# Reshaping a nanobody against a TlpA family disulfide reductase

A tryptophan sits in a loop just ahead of two closely spaced cysteines, offering a broad aromatic face to anything that docks there. It belongs to our target, a bacterial TlpA family protein disulfide reductase, and the binder is a 116-residue nanobody. Every structure and binding outcome here is computed, not measured.

Target: MSLWQGFRSSLMAKRLFLLVSFCLACQLMAKPAPQFQGETLDGKRVSLKQSLRPGRSLILCFWASWCTPCLQELKEVSSRLKSDPTLPLDMLAINVDTSETASDVGPTLKLYGFDFPVVMDQKHTIFSKYQGAKSLPFSALISPTGEISKTFSGFDEQMFEEVKKHLTPNT

Starting nanobody: EVQLVESGGGLVQAGGSLGLSCSASGLDLDSSADGWYRQAPGKQREFVARIASYDGTKYADTVKGRFTISRDNAKNTVYLQMNSLKPEDTAVYYCSSFDLELRLYWGQGTLVTVSS

Folding the sequences together gives this model.
């Protein structure tokens, strides 16, 4: 390789290495998930920290009893978890019904046979902490170490395939 | 802009029937639960009926068996059929619905007067 080509190749390799390192660092700088405490429908206290199990991701699903596309998403996520119990993924639903509709939450869970944990967020103090959480349905995939890996806005039939891409490999 | 517009109110004799409708623009009624509320003179607004998109209806005990809520998704309209009307049913009737951004909307109301 000529001295002139060697100089250009070395400088371009350093610039490419710096760009790749910068992009990789940006991809590795995940945002910590907002902390929260709340209560289940039956009054038990739950926190984000308590909901994270070692080596498992957590999907937070924000929903309301009146939200048809939310119910479709909850059914999809719950069904996929039941069909593959080896997935390193737990589910927590955050209910955002206010006083006008809160009495429908329990009956809705019973009607759909939903048995996943539900945290009540009538004042939207949890929902308001999540960046991008403006409309329903909204979901956040949280890594085993408590960082947001991905968020999902609106109903998306391909959501669970995208979730699987961000899970810790099951070895 | 979201608008909910009630119609069908008026004067009716006790024991009669009246149908209300609520047309929506800027909001899809089939993606949420839609409701009817009423406010009699000097009283607080009270729940009357609700229809959920997934399957079911709910009624206040005072109207159960006499009122029927329904929805026509193609017309983006919710209805309240009121039968066996009583003077105590006299009120301004409001429809309501949520958008997917968690905002609660109300119509302007339609007056129902039930004379004895």
């Amino acid at each position: 390789m000529s001295l002139w080509q060697g100089f250009r190749s070395s400088l371009m390799a350093k610039r490419l290495f710096l760009l790749v390192s910068f992009c990789l660092a940006c991809q590795l700088m995940a945002k910590p998930a907002p902390q929260f405490q709340g209560e289940t429908l039956d009054g038990k206290r739950v926190s984000l920290k308590q909901s994270l199990r070692p080596g498992r991701s957590l999907i937070l699903c924000f929903w309301a009893s009146w939200c048809t596309p939310c119910l479709q998403e909850l059914k999809e996520v719950s069904s996929r978890l039941k069909s593959d119990p080896t997935l390193p993924l737990d589910m927590l639903a955050i209910n955002v019904d206010t006083s006008e509709t809160a009495s429908d939450v329990g009956p809705t869970l019973k009607l759909y046979g939903f048995d996943f944990p539900v945290v009540m967020d009538q004042k939207h103090t949890i929902f308001s902490k999540y960046q991008g959480a403006k409309s329903l349905p909204f979901s956040a995939l949280i890594s085993p170490t408590g960082e947001i890996s991905k968020t999902f806005s609106g109903f998306d039939e391909q959501m669970f395939e995208e979730v699987k891409k961000h899970l810790t490999p099951n070895t | 802009e979201v608008q909910l517009v009630e119609s069908g109110g008026g004067l009716v004799q006790a024991g009669g029937s009246l149908g209300l409708s609520c047309s929506a623009s800027g909001l899809d009624l089939d993606s949420s639960a839609d409701g009817w509320y009423r406010q009699a003179p000097g009283k607080q607004r009270e729940f009357v009926a609700r229809i959920a998109s997934y399957d079911g209806t709910k009624y206040a005990d005072t109207v159960k068996g006499r009122f029927t809520i329904s929805r026509d998704n193609a017309k983006n309209t919710v209805y309240l059929q009121m039968n066996s009307l009583k003077p105590e049913d006299t009120a301004v009737y409001y429809c309501s619905s949520f958008d997917l951004e968690l905002r609660l909307y109300w119509g302007q109301g339609t007056l129902v007067t039930v004379s004895s």

Numbering runs sequentially along each chain, not by an antibody scheme, and the tryptophan is the target's W66. Each round makes substitutions in the nanobody's binding loops (CDR1, CDR2 and CDR3), starting from the running best.

## Round 1: S53K

In silico, S53K should sharply lower affinity for the target. S53, in CDR2, rests against the target's T68 and hydrogen-bonds to it. The lysine variant cannot be placed reliably, so its contacts are unknown, though a long, charged side chain may fit poorly here. Serine stays.

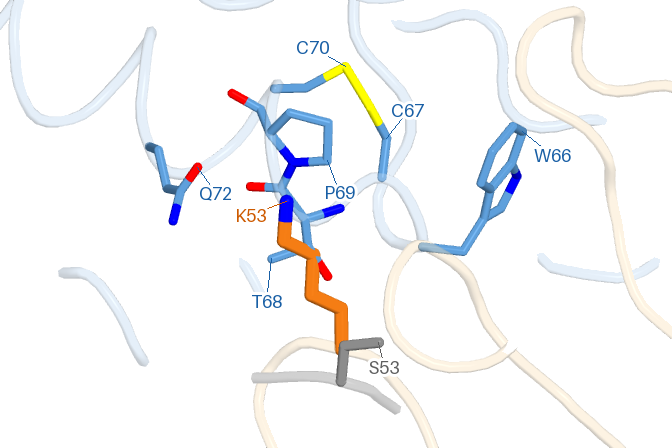
S53K laid onto the earlier pose, with the old side chain gray, the new one orange and target residues, including W66, T68 and P69, blue. The close-ups each come from a single predicted structure, whose polar contacts are dashed; only those that persist from model to model count as bonds in the text.

## Round 2: K58H

With K58H, predicted binding worsens. K58 in CDR2 hydrogen-bonds to the target's S103 and forms a salt bridge with its D104. The variant has no dependable pose, but histidine, shorter and mostly uncharged, is probably a poor stand-in. Lysine is retained.

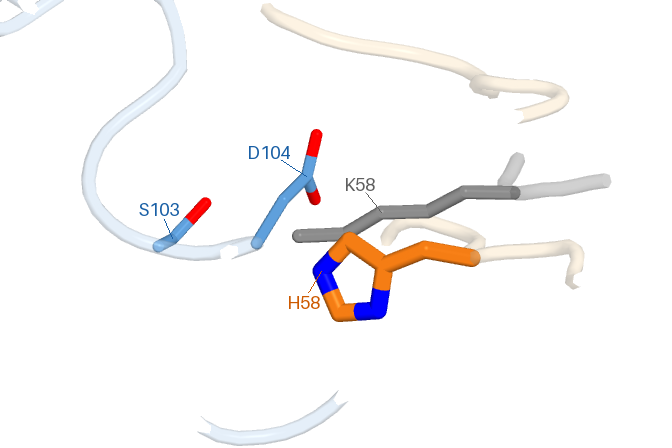
K58H beside the target's S103 and D104.

## Round 3: L104R

The L104R variant is predicted to bind more strongly than the running best. Leucine at this CDR3 position only grazes the target's E100, whereas arginine forms a salt bridge with it, the likely source of the gain. The binder's E101 also picks up packing and a salt bridge with the target's K134. L104R is carried forward.

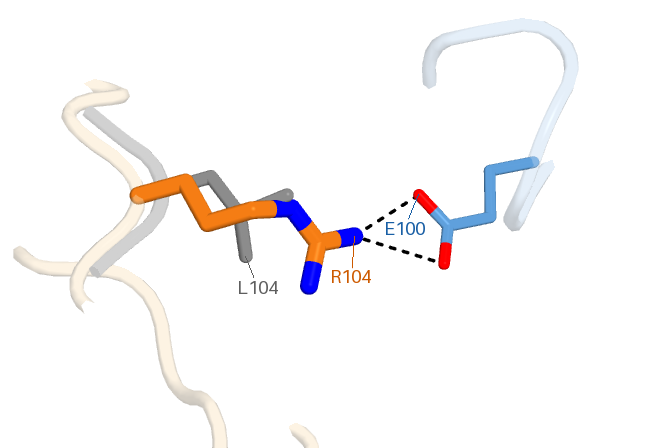
L104R beside the target's E100.

## Round 4: S53P

In silico, S53P should leave affinity about where it is. In the running best, S53 lies against the target's W66 and T68. Proline keeps those contacts and adds the target's L71, while the binder's Y54 loses touch with the target's L111. The changes may offset each other, and a compact residue seems tolerated. Serine remains.

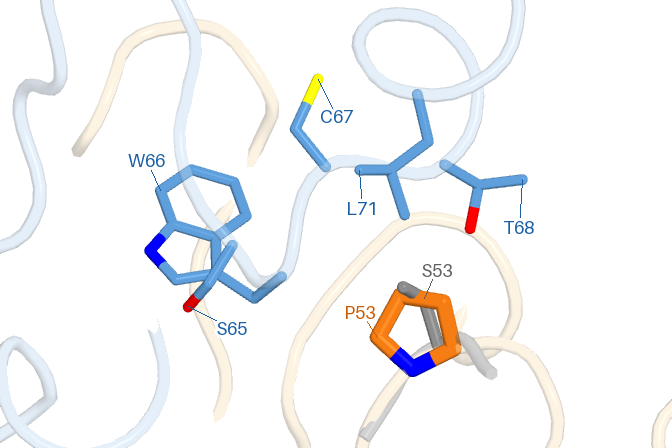
S53P among the target's W66, T68 and L71.

## Round 5: S32L/F98Y

With S32L/F98Y, predicted binding worsens greatly. In CDR1, position 32 trades a backbone hydrogen bond with the target's W66 for packing against it. In CDR3, Y98 stays on W66 and adds a hydrogen bond to the target's E100.

Elsewhere, the binder's D30 loses its backbone hydrogen bond to the target's T68, and E101 parts from the target's K134. These losses may outweigh the new bond, but neither substitution can be blamed alone. Both are dropped.

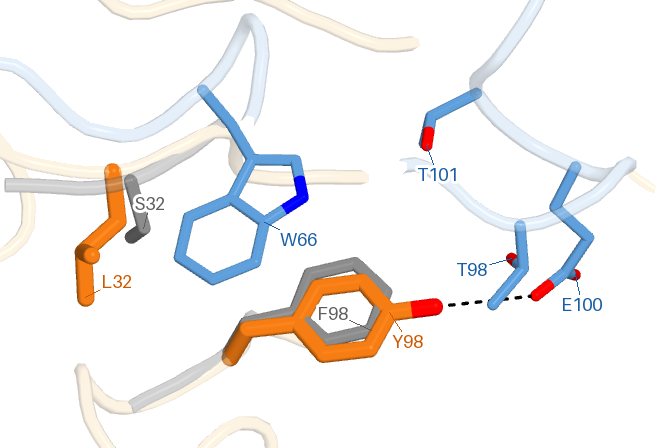
S32L/F98Y near the target's W66, E100 and T101.

## Round 6: L100F

The L100F variant is expected to be a far weaker binder than the running best. L100 in CDR3 nestles against the target's P69 and makes a backbone-to-backbone hydrogen bond with its L136. A rigid ring may disturb that arrangement, although there is no trustworthy pose to show how. Leucine stays.

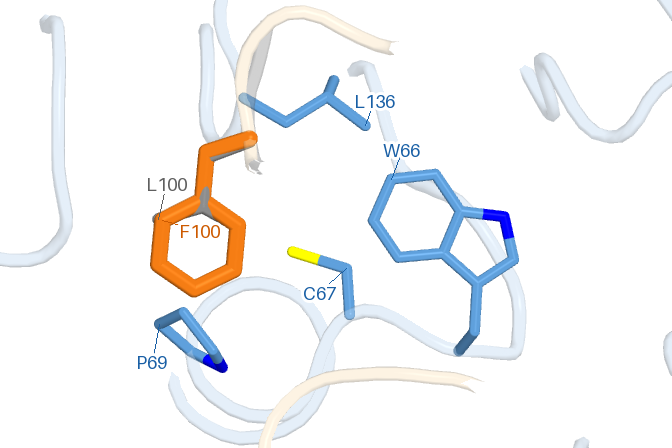
L100F with the target's W66, C67, P69 and L136.

## Round 7: S32R/L100Y

In silico, S32R/L100Y should lower affinity. R32 gives up serine's backbone bond and only brushes the target's W66. Y100 keeps the bond to the target's L136 and lies against W66, C67 and P69, so a ring can be accommodated here.

However, the binder's S53 slips off the target's T68, and E101 again loses the target's K134. Either substitution could be responsible, and neither is kept.

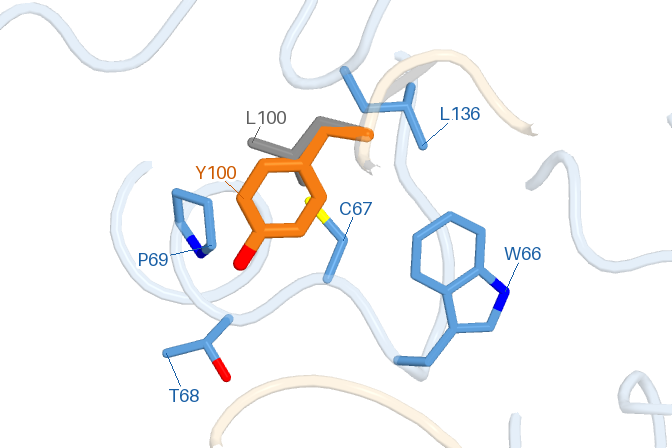
L100Y among the target's W66, C67, P69 and L136.

## Round 8: F98L

With F98L, predicted binding improves. Both side chains contact the target's W66, but with leucine in place, the binder's L100 also reaches the target's C67. The smaller, more flexible residue may let CDR3 settle more snugly. The E101 salt bridge to the target's K134 disappears, suggesting that it is dispensable. F98L joins the running best.

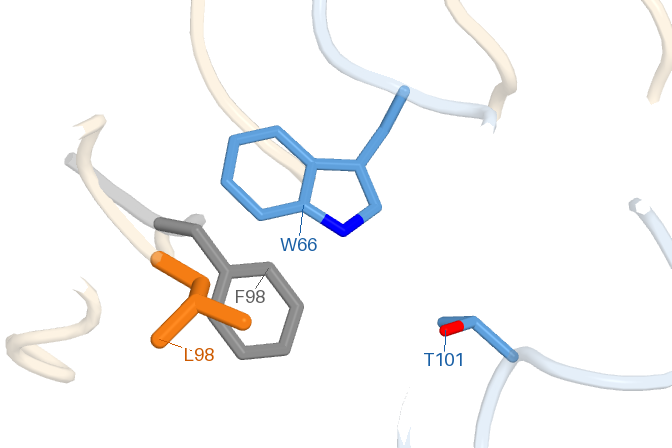
F98L beside the target's W66 and T101.

## Round 9: A33L/G56R

The A33L/G56R variant is modelled as a stronger binder than the running best. In CDR1, L33 touches the target's W66 as alanine does, but offers more hydrophobic surface. In CDR2, G56 has no stable contact, while R56 leans on the target's T108 and hydrogen-bonds to it.

Nearby, the binder's A52 gains packing with W66, S53 a backbone bond with it, and Y54 contact with the target's T68. The binder's D30 and Y54 lose the target's T68 and L111, respectively. Both substitutions are carried forward, with their separate shares unresolved.

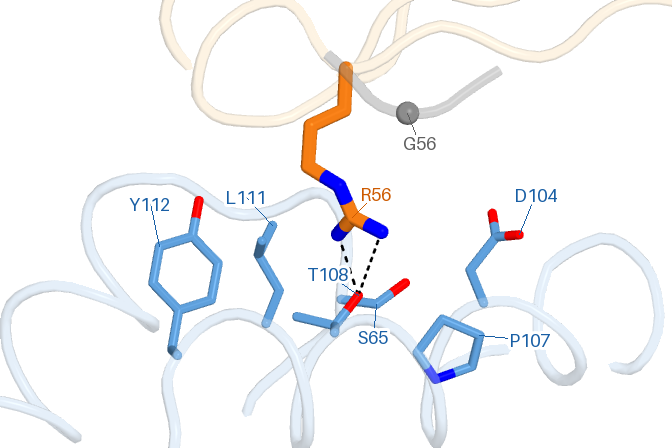
G56R near the target's D104, T108 and L111.

## Round 10: A52T

In silico, A52T should raise affinity. This CDR2 position stays against the target's W66, and threonine's extra bulk may nudge its neighbours. The binder's S53 leaves the target's S65 and W66 to hydrogen-bond with T68, while Y54 takes over the bond to the S65 backbone. Framework residue Y37 also meets the target's E100. The benefit plausibly comes from this rearrangement, and A52T is kept.

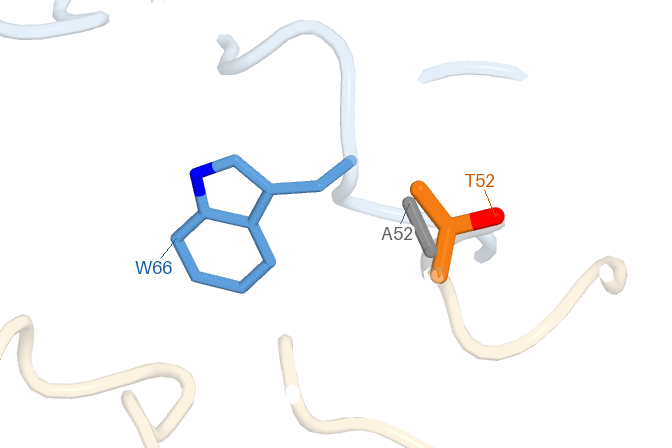
A52T beside the target's W66.

## Round 11: L33N/R50I

With L33N/R50I, computed binding worsens severely. N33 puts a polar amide against the target's W66. In CDR2, R50 has a salt bridge to the target's D104 and rests on its T101, whereas isoleucine only skims E100 and T101.

The binder's R56 picks up a bridge to D104, among other new contacts, but S53 loses its bond to the target's T68, and L100 leaves the target's C67 and P69. Lost charge and lost hydrophobic surface may both matter. The pair is discarded.

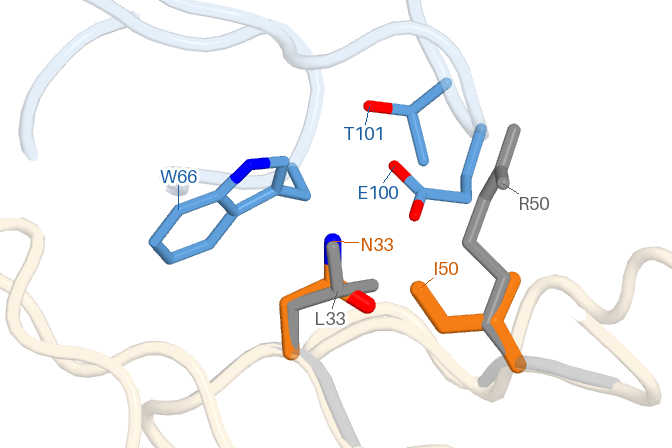
L33N/R50I near the target's W66, E100 and T101, with the old binder laid onto the new pose.

## Round 12: Y54Q

The Y54Q variant is predicted to bind more weakly than the running best. Y54 in CDR2 hydrogen-bonds to the target's S65 backbone and lies against W66 and L71. Glutamine keeps L71 but exchanges the others for packing and a hydrogen bond with T68. Although the binder's S53 gains a bond to the W66 backbone, the new contacts apparently cannot replace the aromatic ring. Tyrosine stays.

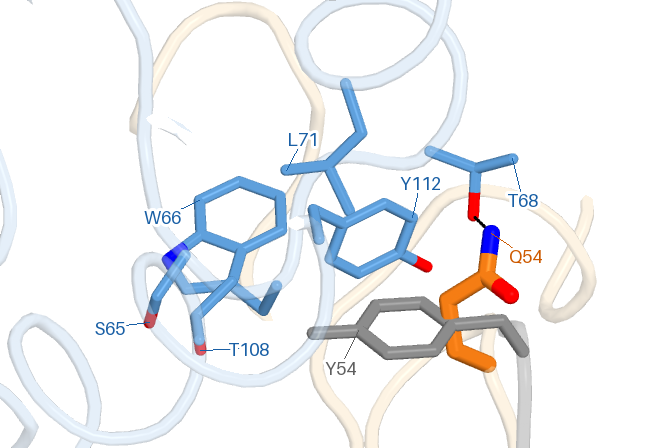
Y54Q among the target's S65, W66, T68 and L71.

## Round 13: L33T

In silico, L33T should lower affinity by a wide margin. Both residues touch the target's W66, so the contacts alone do not explain the drop. Threonine, shorter and more polar, may cover the ring less well, which would also fit the asparagine result. Leucine is retained.

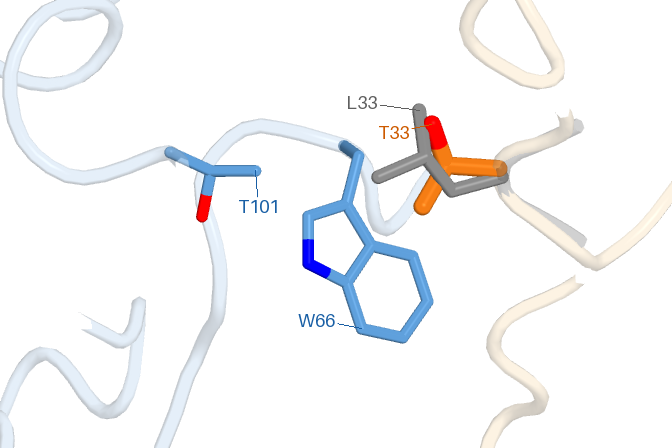
L33T beside the target's W66 and T101.

## Round 14: E101Q

With E101Q, predicted binding holds about steady. Glutamate and glutamine have similar shapes, and at this CDR3 position both rest on the target's S135. With the bridge to the target's K134 already gone, the charge seems to matter little. The running best keeps E101.

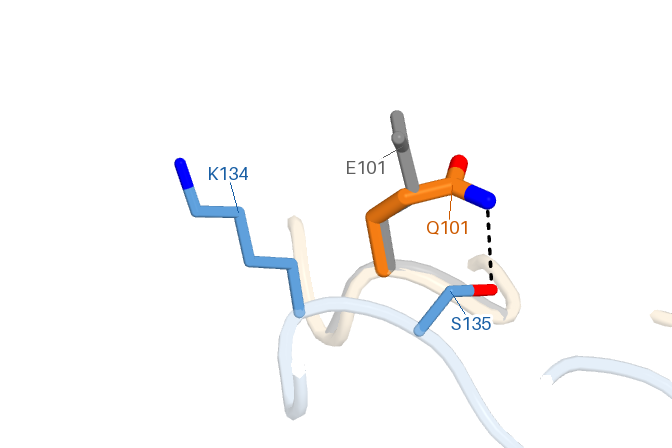
E101Q beside the target's K134 and S135.

## Round 15: Y54R/R104K

The Y54R/R104K variant is computed to be a much weaker binder than the running best. R54 gives up tyrosine's contacts with the target's S65, W66 and L71, instead touching T68 and hydrogen-bonding to Y112. K104 preserves the salt bridge with the target's E100. That makes Y54R the likelier cause, in line with Y54Q, though it is not tested alone. Neither is kept.

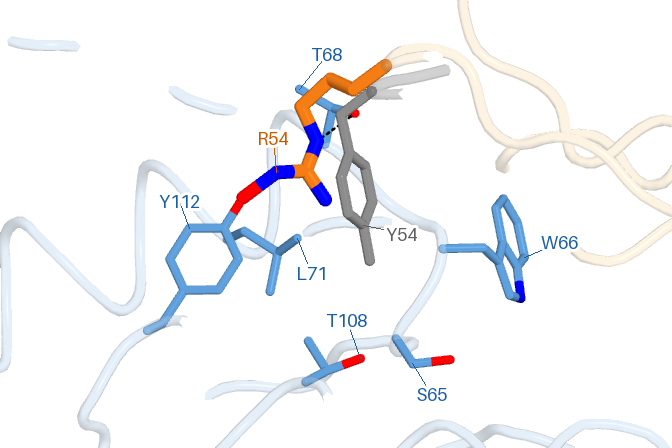
Y54R among the target's S65, W66, T68, L71 and Y112.

## The resulting design: A33L/A52T/G56R/F98L/L104R

The best design overall comes from round 10. It is predicted to bind far better than the starting nanobody, and its interface is modelled with confidence.

Final nanobody: EVQLVESGGGLVQAGGSLGLSCSASGLDLDSSLDGWYRQAPGKQREFVARITSYDRTKYADTVKGRFTISRDNAKNTVYLQMNSLKPEDTAVYYCSSLDLELRRYWGQGTLVTVSS

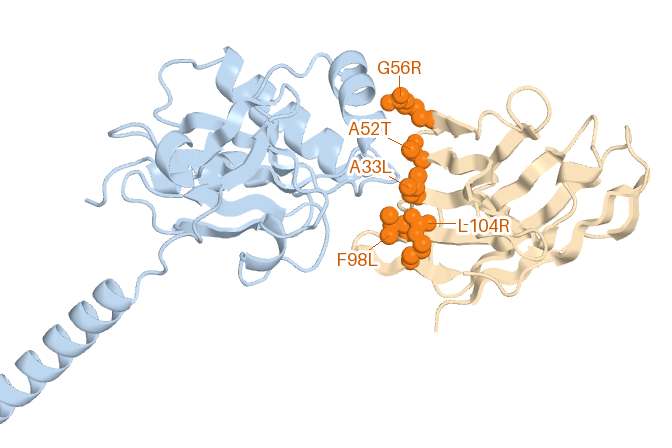
The final complex, with the target pale blue, the binder pale orange and side chains that differ from the start as orange spheres.

## What this target wants from a binder

The predictions favor a mostly hydrophobic collar around the target's W66, built from the binder's L33, T52, Y54, L98, L100 and L102. Leucine is preferred over threonine at 33 and over phenylalanine at 98 and 100. Threonine suits 52, and tyrosine suits 54, where it combines packing with a hydrogen bond.

Around that core, they favor long, positively charged side chains: R50 and K58 for the target's D104, and R104 for its E100. The binder's R56 adds a hydrogen bond to the target's T108, while the L100 backbone pairs with the target's L136. There is some freedom at 53, which accepts proline, and at 101, which accepts glutamine.

The predictions argue against lysine at 53, histidine at 58, short polar residues at 33, aromatic rings at 98 or 100, and flexible polar replacements for Y54. An added hydrogen bond is no guarantee of better predicted binding when the contacts around it suffer.